# Substitutions in an antibody Fv directed at an MSS4 homolog

The target was the guanine nucleotide exchange factor MSS4 homolog from Mandibulata.

Target sequence: MDINNTSIPESDNDEGLIKNGRNALIVRCQRCQSSIIRPGKAVYVLKQHFLPYMKPKTDSNDPAGGEVIPKFWQVDDIYEFENVGFSNTVGSTKYLTCADCEIGPIGIHDTSSKISYVALDRVKYQ

Starting Fv, numbered sequentially along each chain: VH: QVQLVQSGAEVKKPGASVKVSCKASGYDFTFNIFHWVRQAPGQGLEWMGRINALNGKTKYAPRLQDRVTMTRDTSTSTVYMELSSLRSEDTAVYYCARQNYLSPENELYWGQGTTVTVSS VL: DVVMTQSPLSLPVTLGQPASISCKSSQSIVDLGLFSQLNWFQQRPGQSPRRLIYEASNRASGVPDRFSGSGSGTDFTLKISRVEAEDVGVYYCMQTFDFPFTFGQGTRLEIK

Predicted complex (target, then binder):
Amino acid sequence: MDINNTSIPESDNDEGLIKNGRNALIVRCQRCQSSIIRPGKAVYVLKQHFLPYMKPKTDSNDPAGGEVIPKFWQVDDIYEFENVGFSNTVGSTKYLTCADCEIGPIGIHDTSSKISYVALDRVKYQ
Amino acid sequence: QVQLVQSGAEVKKPGASVKVSCKASGYDFTFNIFHWVRQAPGQGLEWMGRINALNGKTKYAPRLQDRVTMTRDTSTSTVYMELSSLRSEDTAVYYCARQNYLSPENELYWGQGTTVTVSS
Amino acid sequence: DVVMTQSPLSLPVTLGQPASISCKSSQSIVDLGLFSQLNWFQQRPGQSPRRLIYEASNRASGVPDRFSGSGSGTDFTLKISRVEAEDVGVYYCMQTFDFPFTFGQGTRLEIK
């Protein structure tokens, strides 16, 4: 039974970040603090997705290393974003970046579904 | 299709200032970064800086940061570049370029250019 | 500042033949460990610049497939598989990895 597919607000310990299953606070760029998502505009979801590190590890044989991220803000309409840019990936998925300082990837955008996911751990809050 | 229309040619004396406008038409103005790029006669391209239309944040090339100011007016969908303390080497065509950062296509559109001539 | 160096600066080419333009950055401009923040622009005589390639190898919308970009890190190439008359102009590389953004000196392509 996959409990991660429920719409019920999940039990993570990110206090103050989730209200009624949505972002309670402004989601901001970690580097320049530009607004990414206004309050209430994203849905908290559990999703397993690989993201490259925001700073490449130059001392390894795999400079494109990354990690699997389990927690995202889902945004269904790209016009709900502020200050988000897009970078290419392989296939139908694009990485999300800060439009102002270009740090990323902070998330993914699926060009076929038009749904976007911003990683909770790659952004900052008010 | 998105259009960028820049203000007309200007002739200025050394020491004066010039303010070039770039008016965007089409889709939403506010989800764009506008770059300014200049080209002296017979020379290459020089990036001057950029402005984020949504939040007004700017980045300027260090060589120009003491003389350049970029602003926007969301009510008229217009960005401005002002260059002060003009010198003869500021004679150039000044381009604005619009980057729609919410476009997954990574689109970039250029204005027609504005000729600024600085002569005594 | 990241210095972008193009070669050649003048490129006479016979109509219908391939052309190749090199661009070298003074430091790596790889973002995300995957994508070089390298753009190629074309400026036809009397016109505004037009972007041909972004992220080193992606053709911009409406750019003919005879244009291709390659390279990573510090060494980049723009290729035209068959030069046509409308390809006359100046070609610029530009890095958008670090502020200030910087262009190469330009390569003037002419039909000989």

All structures and binding outcomes were predicted in silico rather than measured.

## Light L34I

Light L34I ranked about the same as the starting design, which remained the running best. Leucine had rested against target Y95, whereas isoleucine only grazed Y95 and V90. Close packing by this CDR-L1 side chain therefore seemed to matter little.

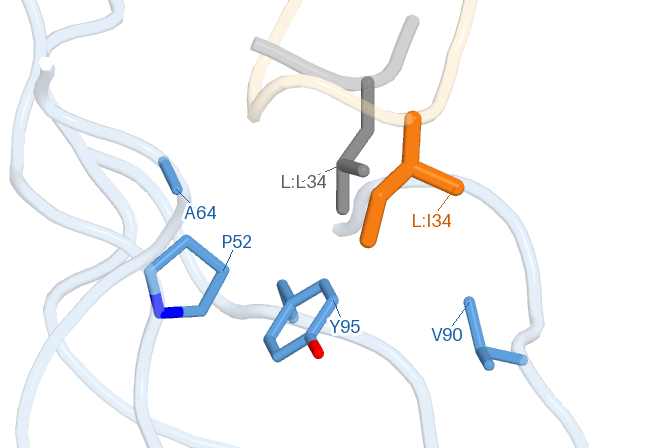
Light L34I with target V90 and Y95, showing the old side chain in gray, the new one in orange and target residues in blue. The close-ups each come from a single predicted structure, whose polar contacts are dashed; the text follows the consensus of the predictions, so the two can differ.

## Heavy N52R

Heavy N52R had a large negative predicted effect and was dropped. This CDR-H2 asparagine had hydrogen-bonded to target N83 and D100, bridging separate loops. Arginine could not be placed reliably, so its contacts were unknown, but it was plausibly too long to reproduce the bridge made by a compact amide.

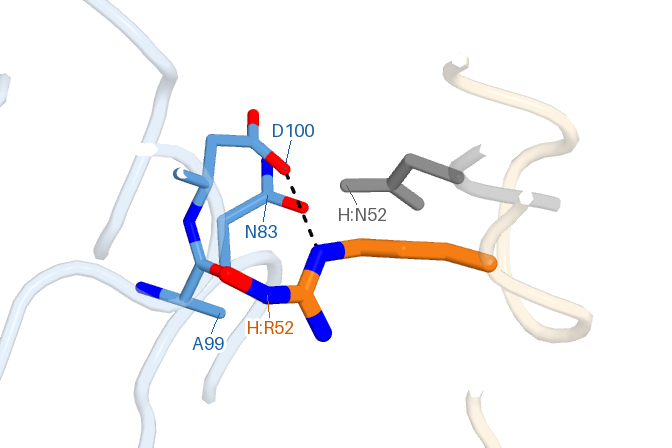
Heavy N52R with target N83, A99 and D100.

## Heavy L54N+P104L

Heavy L54N+P104L ranked better and became the running best. In CDR-H2, a leucine lying against the acidic target E82 gave way to an asparagine that hydrogen-bonded to target N83, probably a better match for this polar loop. In CDR-H3, L104 kept proline's packing against target I78, F86 and K94 and added a backbone hydrogen bond to K94. Light E55 also gained a hydrogen bond to target N88. Neither substitution was tested alone, so the credit could not be divided.

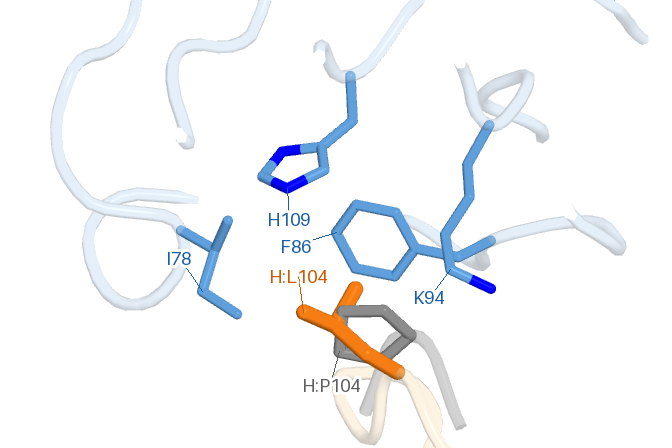
Heavy P104L with target I78, F86, K94 and H109.

## Heavy Y101W + light Y54S

Heavy Y101W + light Y54S ranked worse than the running best and was set aside. Tryptophan spread across target E82, N83, V84 and A99 but lacked tyrosine's hydrogen bonds to N83, and heavy N54 lost its packing there. Light position 54, in the framework, only brushed target N88 before and after. Trading polar bonds for bulk may have been costly, although the pairing left the cause uncertain.

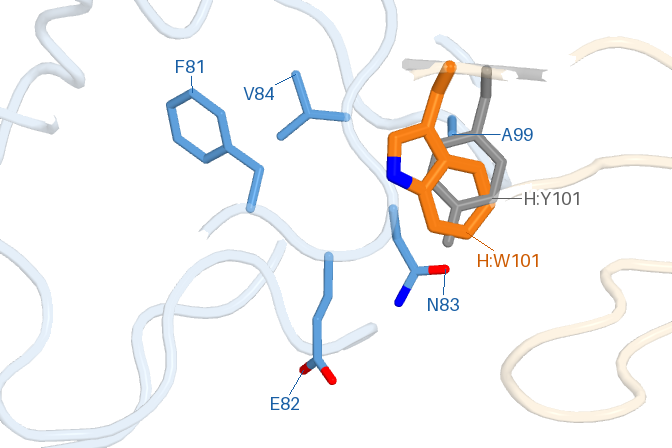
Heavy Y101W with target E82, N83, V84 and A99.

## Heavy L102A + light N58P

The predicted effect of heavy L102A + light N58P was negative, and neither was kept. Alanine gave up leucine's packing against target Y79 and scarcely reached the hydrophobic I78, V84 and F86 nearby. Proline, lacking a polar side chain, lost the hydrogen bond from light N58 to target N88. Either loss could have lowered the ranking.

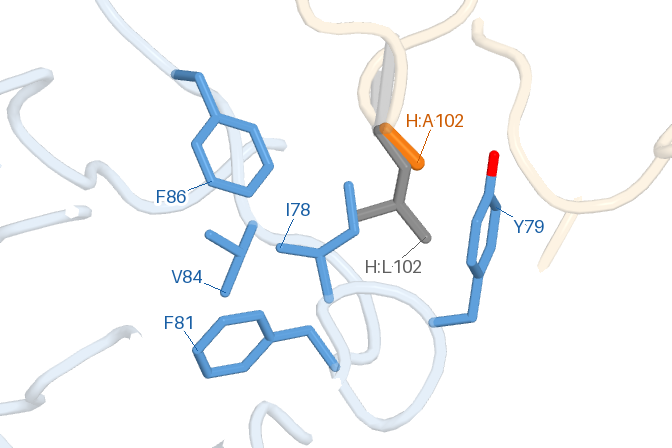
Heavy L102A with target I78, Y79, V84 and F86.

## Light N58S

Light N58S left the ranking essentially unchanged and was not adopted. Serine hydrogen-bonded to target N88 as asparagine had, suggesting that a small hydroxyl could stand in for the amide in this part of CDR-L2.

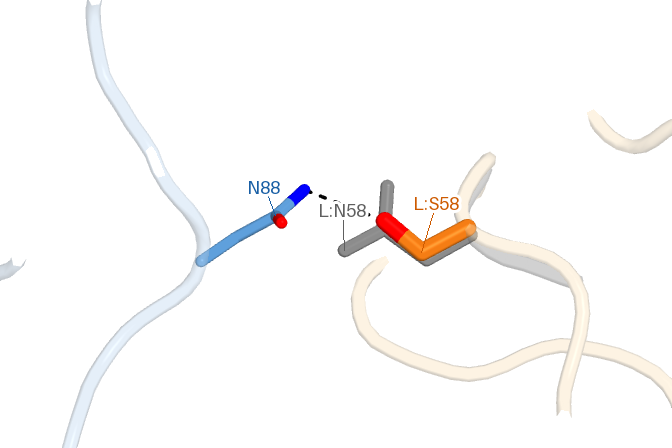
Light N58S with target N88.

## Light G33D

The predicted effect of light G33D was neutral, so glycine stayed. Glycine had skimmed target P56 and A64, while aspartate formed a salt bridge with target K55. Meanwhile, light E55 lost a hydrogen bond to target N88. The changes may have cancelled, or the new charge pair may have been worth little in competition with water.

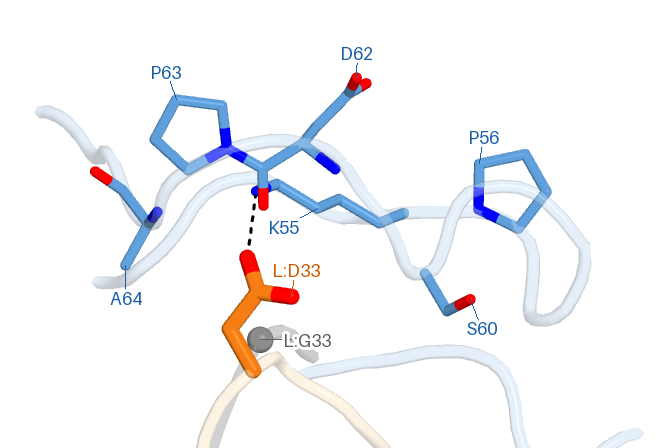
Light G33D with target K55, P56 and A64.

## Heavy R50Y

Heavy R50Y ranked far worse and was discarded. Arginine had hydrogen-bonded to the backbone of target A99 and D100 and formed a salt bridge with E102. Tyrosine retained only the bond to D100, and heavy N54 and L104 also lost some packing. This acidic target loop appeared to favor a positively charged group able to donate hydrogen bonds in several directions.

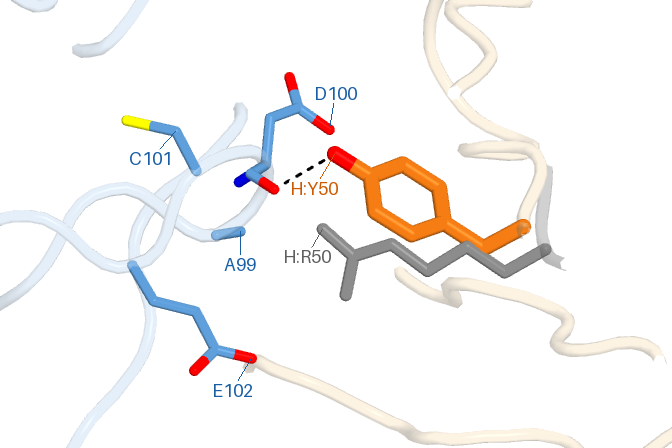
Heavy R50Y with target A99, D100 and E102.

## Heavy L102G + light L34P

Heavy L102G + light L34P had a strongly negative predicted effect, leaving the running best in place. Glycine had no side chain to set against target Y79, and proline lost light L34's contacts with target A64 and Y95. Both could also have disturbed their loops, since glycine loosens a backbone and proline restricts it. This result again suggested a need for hydrophobic bulk at heavy 102, though that position was never changed alone.

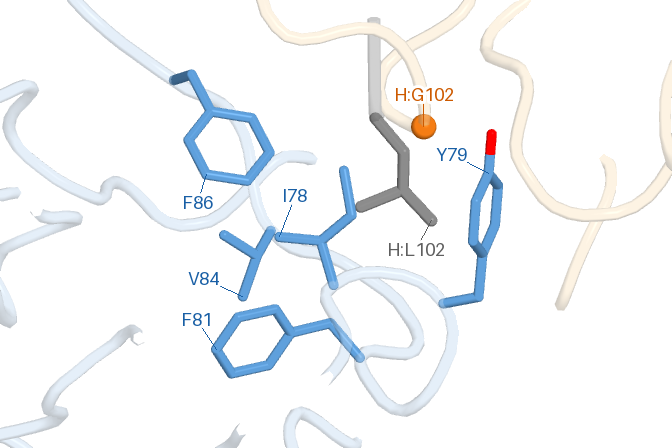
Heavy L102G with target I78 and Y79.

## Heavy Y101K + light F101R

Heavy Y101K + light F101R ranked better, and both were carried forward. Lysine preserved hydrogen bonding to target N83, which tryptophan had not, and still lay against A99. In CDR-L3, arginine turned phenylalanine's marginal contact with target E102 into a salt bridge. Light F99 gained packing against target E102, as did heavy L102 against target I78. Added positive charge near an acidic surface was a likely explanation, but the separate contributions were unresolved.

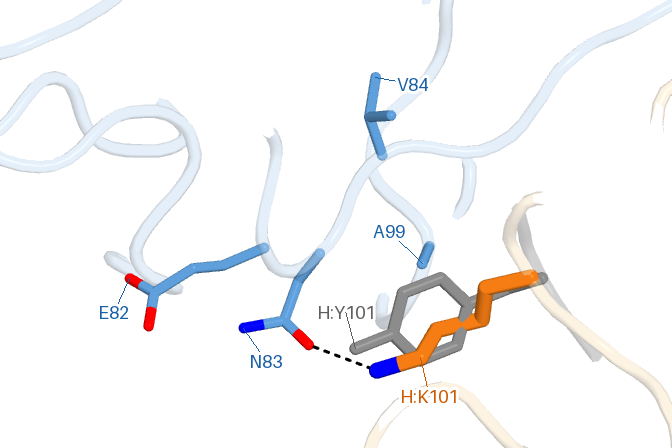
Heavy Y101K with target E82, N83 and A99.

## Heavy N52S

With heavy N52S, the design ranked far worse than the new running best, so asparagine was retained. Serine still hydrogen-bonded to target D100 but no longer to N83, and heavy N54 lost its packing against N83. Since both a longer and a shorter replacement fared badly, the site seemed to need asparagine's particular reach and its ability to link the target loops.

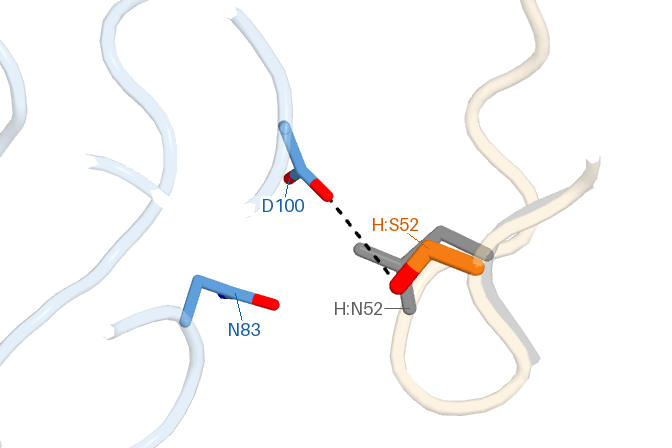
Heavy N52S with target N83 and D100.

## Light E55Y

Light E55Y had a positive predicted effect and entered the running best. Glutamate had contacted target N88 and hydrogen-bonded to its backbone. Tyrosine instead bonded to the backbone of target F86 and lay along S87 and N88, while the backbone of light F97 gained a hydrogen bond to target K57. A ring with a polar tip may have suited this uncharged stretch better than a carboxylate, which is costly to remove from water.

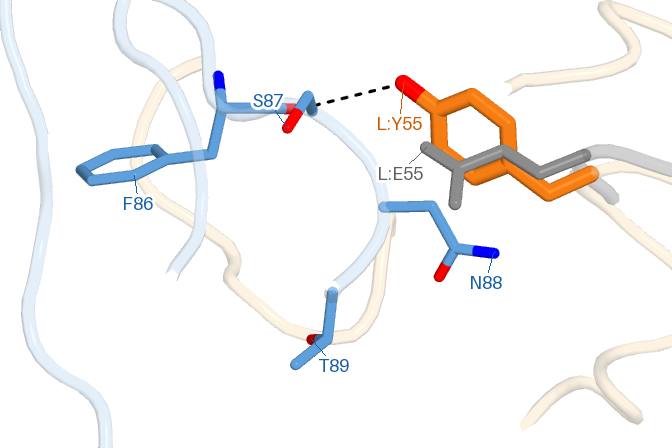
Light E55Y with target F86, S87 and N88.

## Light D31I+Y55E

Light D31I+Y55E ranked level with the running best, which kept D31 and Y55. The restored glutamate bonded to target N88 in place of F86, and isoleucine met target S60 where aspartate had met K57. Light V30 and L32 gained backbone hydrogen bonds to target N61 and S60, respectively, while heavy R50 lost its salt bridge. The new CDR-L1 contacts may have offset the removal of tyrosine, but D31I was not tested alone.

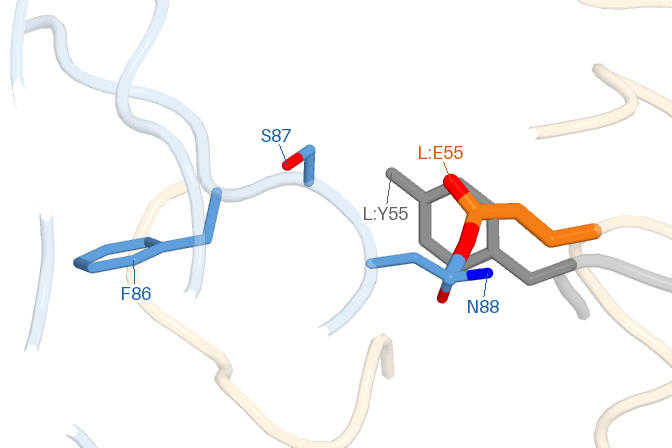
Light Y55E with target F86, S87 and N88.

## Light F97I

Light F97I made no appreciable difference to the ranking and was not retained. Isoleucine stayed against target K57, and although its backbone lost the hydrogen bond to that lysine, light Q37 supplied another. The aromatic ring thus appeared dispensable.

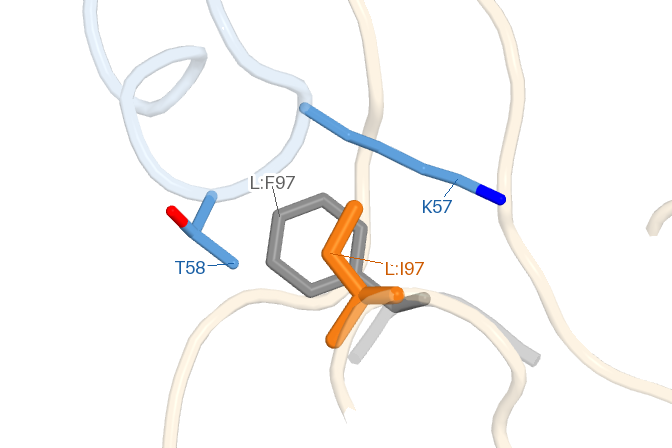
Light F97I with target K57 and T58.

## Heavy R50T+L104I

Heavy R50T+L104I ranked far worse and was rejected. Threonine made no lasting contact, forfeiting arginine's bonds to target A99, D100 and E102. Isoleucine, which branches closer to the backbone than leucine, kept target F86 but lost I78, K94 and H109. The Fv also shifted on the target, and heavy N54 and N55 lost hydrogen bonds. The result agreed with the cost of removing arginine in R50Y, so the share due to L104I remained unclear.

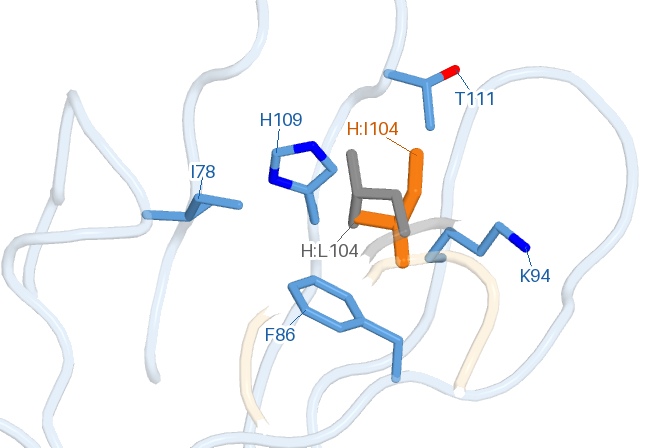
Heavy L104I with target I78, F86, K94 and H109.

## Light L34Y+F97Q

For light L34Y+F97Q the predicted effect was neutral, and the running best stood. Tyrosine exchanged leucine's faint contact with target V90 for packing against P63. Glutamine remained against target K57 and hydrogen-bonded to its backbone. As with the isoleucine variants, both positions seemed tolerant of different side chains.

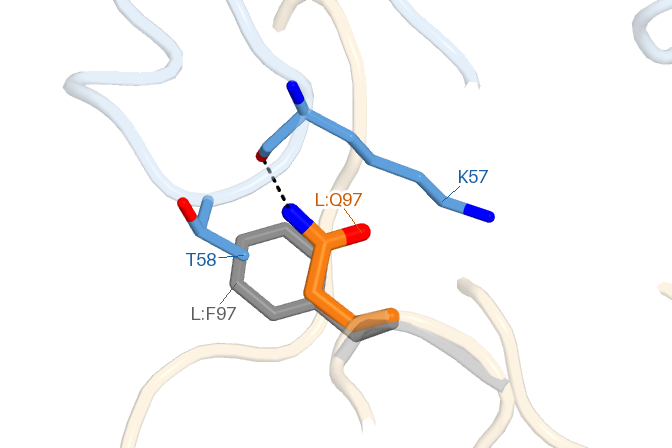
Light F97Q with target K57 and T58.

## Heavy L54N+Y101K+P104L + light E55Y+F101R

The overall best design carried these five substitutions, ranked far better than the start and had a confidently predicted interface.

Its sequence was: VH: QVQLVQSGAEVKKPGASVKVSCKASGYDFTFNIFHWVRQAPGQGLEWMGRINANNGKTKYAPRLQDRVTMTRDTSTSTVYMELSSLRSEDTAVYYCARQNKLSLENELYWGQGTTVTVSS VL: DVVMTQSPLSLPVTLGQPASISCKSSQSIVDLGLFSQLNWFQQRPGQSPRRLIYYASNRASGVPDRFSGSGSGTDFTLKISRVEAEDVGVYYCMQTFDFPRTFGQGTRLEIK

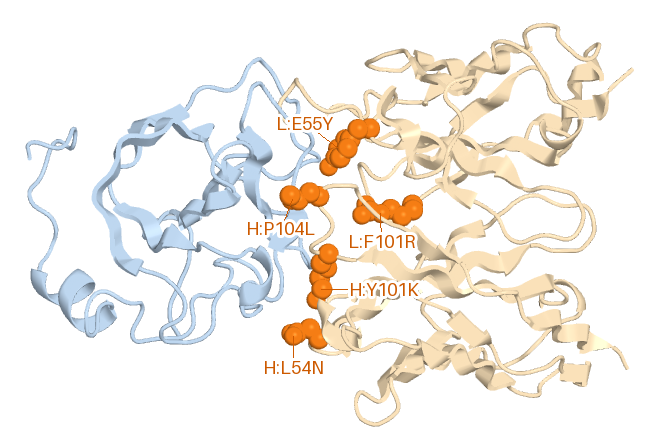
The final complex, with the target in pale blue, the binder in pale orange and the side chains that differ from the start as orange spheres.

The predictions most clearly favored a precise polar fit to target N83 and the acidic loop containing D100 and E102. Heavy R50 supplied positive charge and bonds to the target backbone, and heavy N52 bridged N83 and D100. Around them, on the evidence of paired substitutions, the preferred residues were asparagine at heavy 54 and lysine at heavy 101, both bonding to target N83, and arginine at light 101, facing target E102.

Beside this polar region, the predictions favored leucines at heavy 102 and 104 over the hydrophobic patch of target I78, Y79 and F86, again judging from pairs. Tyrosine was preferred at light 55, along target F86 to N88, although glutamate did as well when accompanied by light D31I. Light 33, 34, 58 and 97 accepted some substitutions without benefit.

The changes most clearly disfavored were replacements of heavy R50 or N52. Less certainly, the predictions also argued against shrinking heavy L102, placing tryptophan at heavy 101, and introducing proline at light 34 or 58.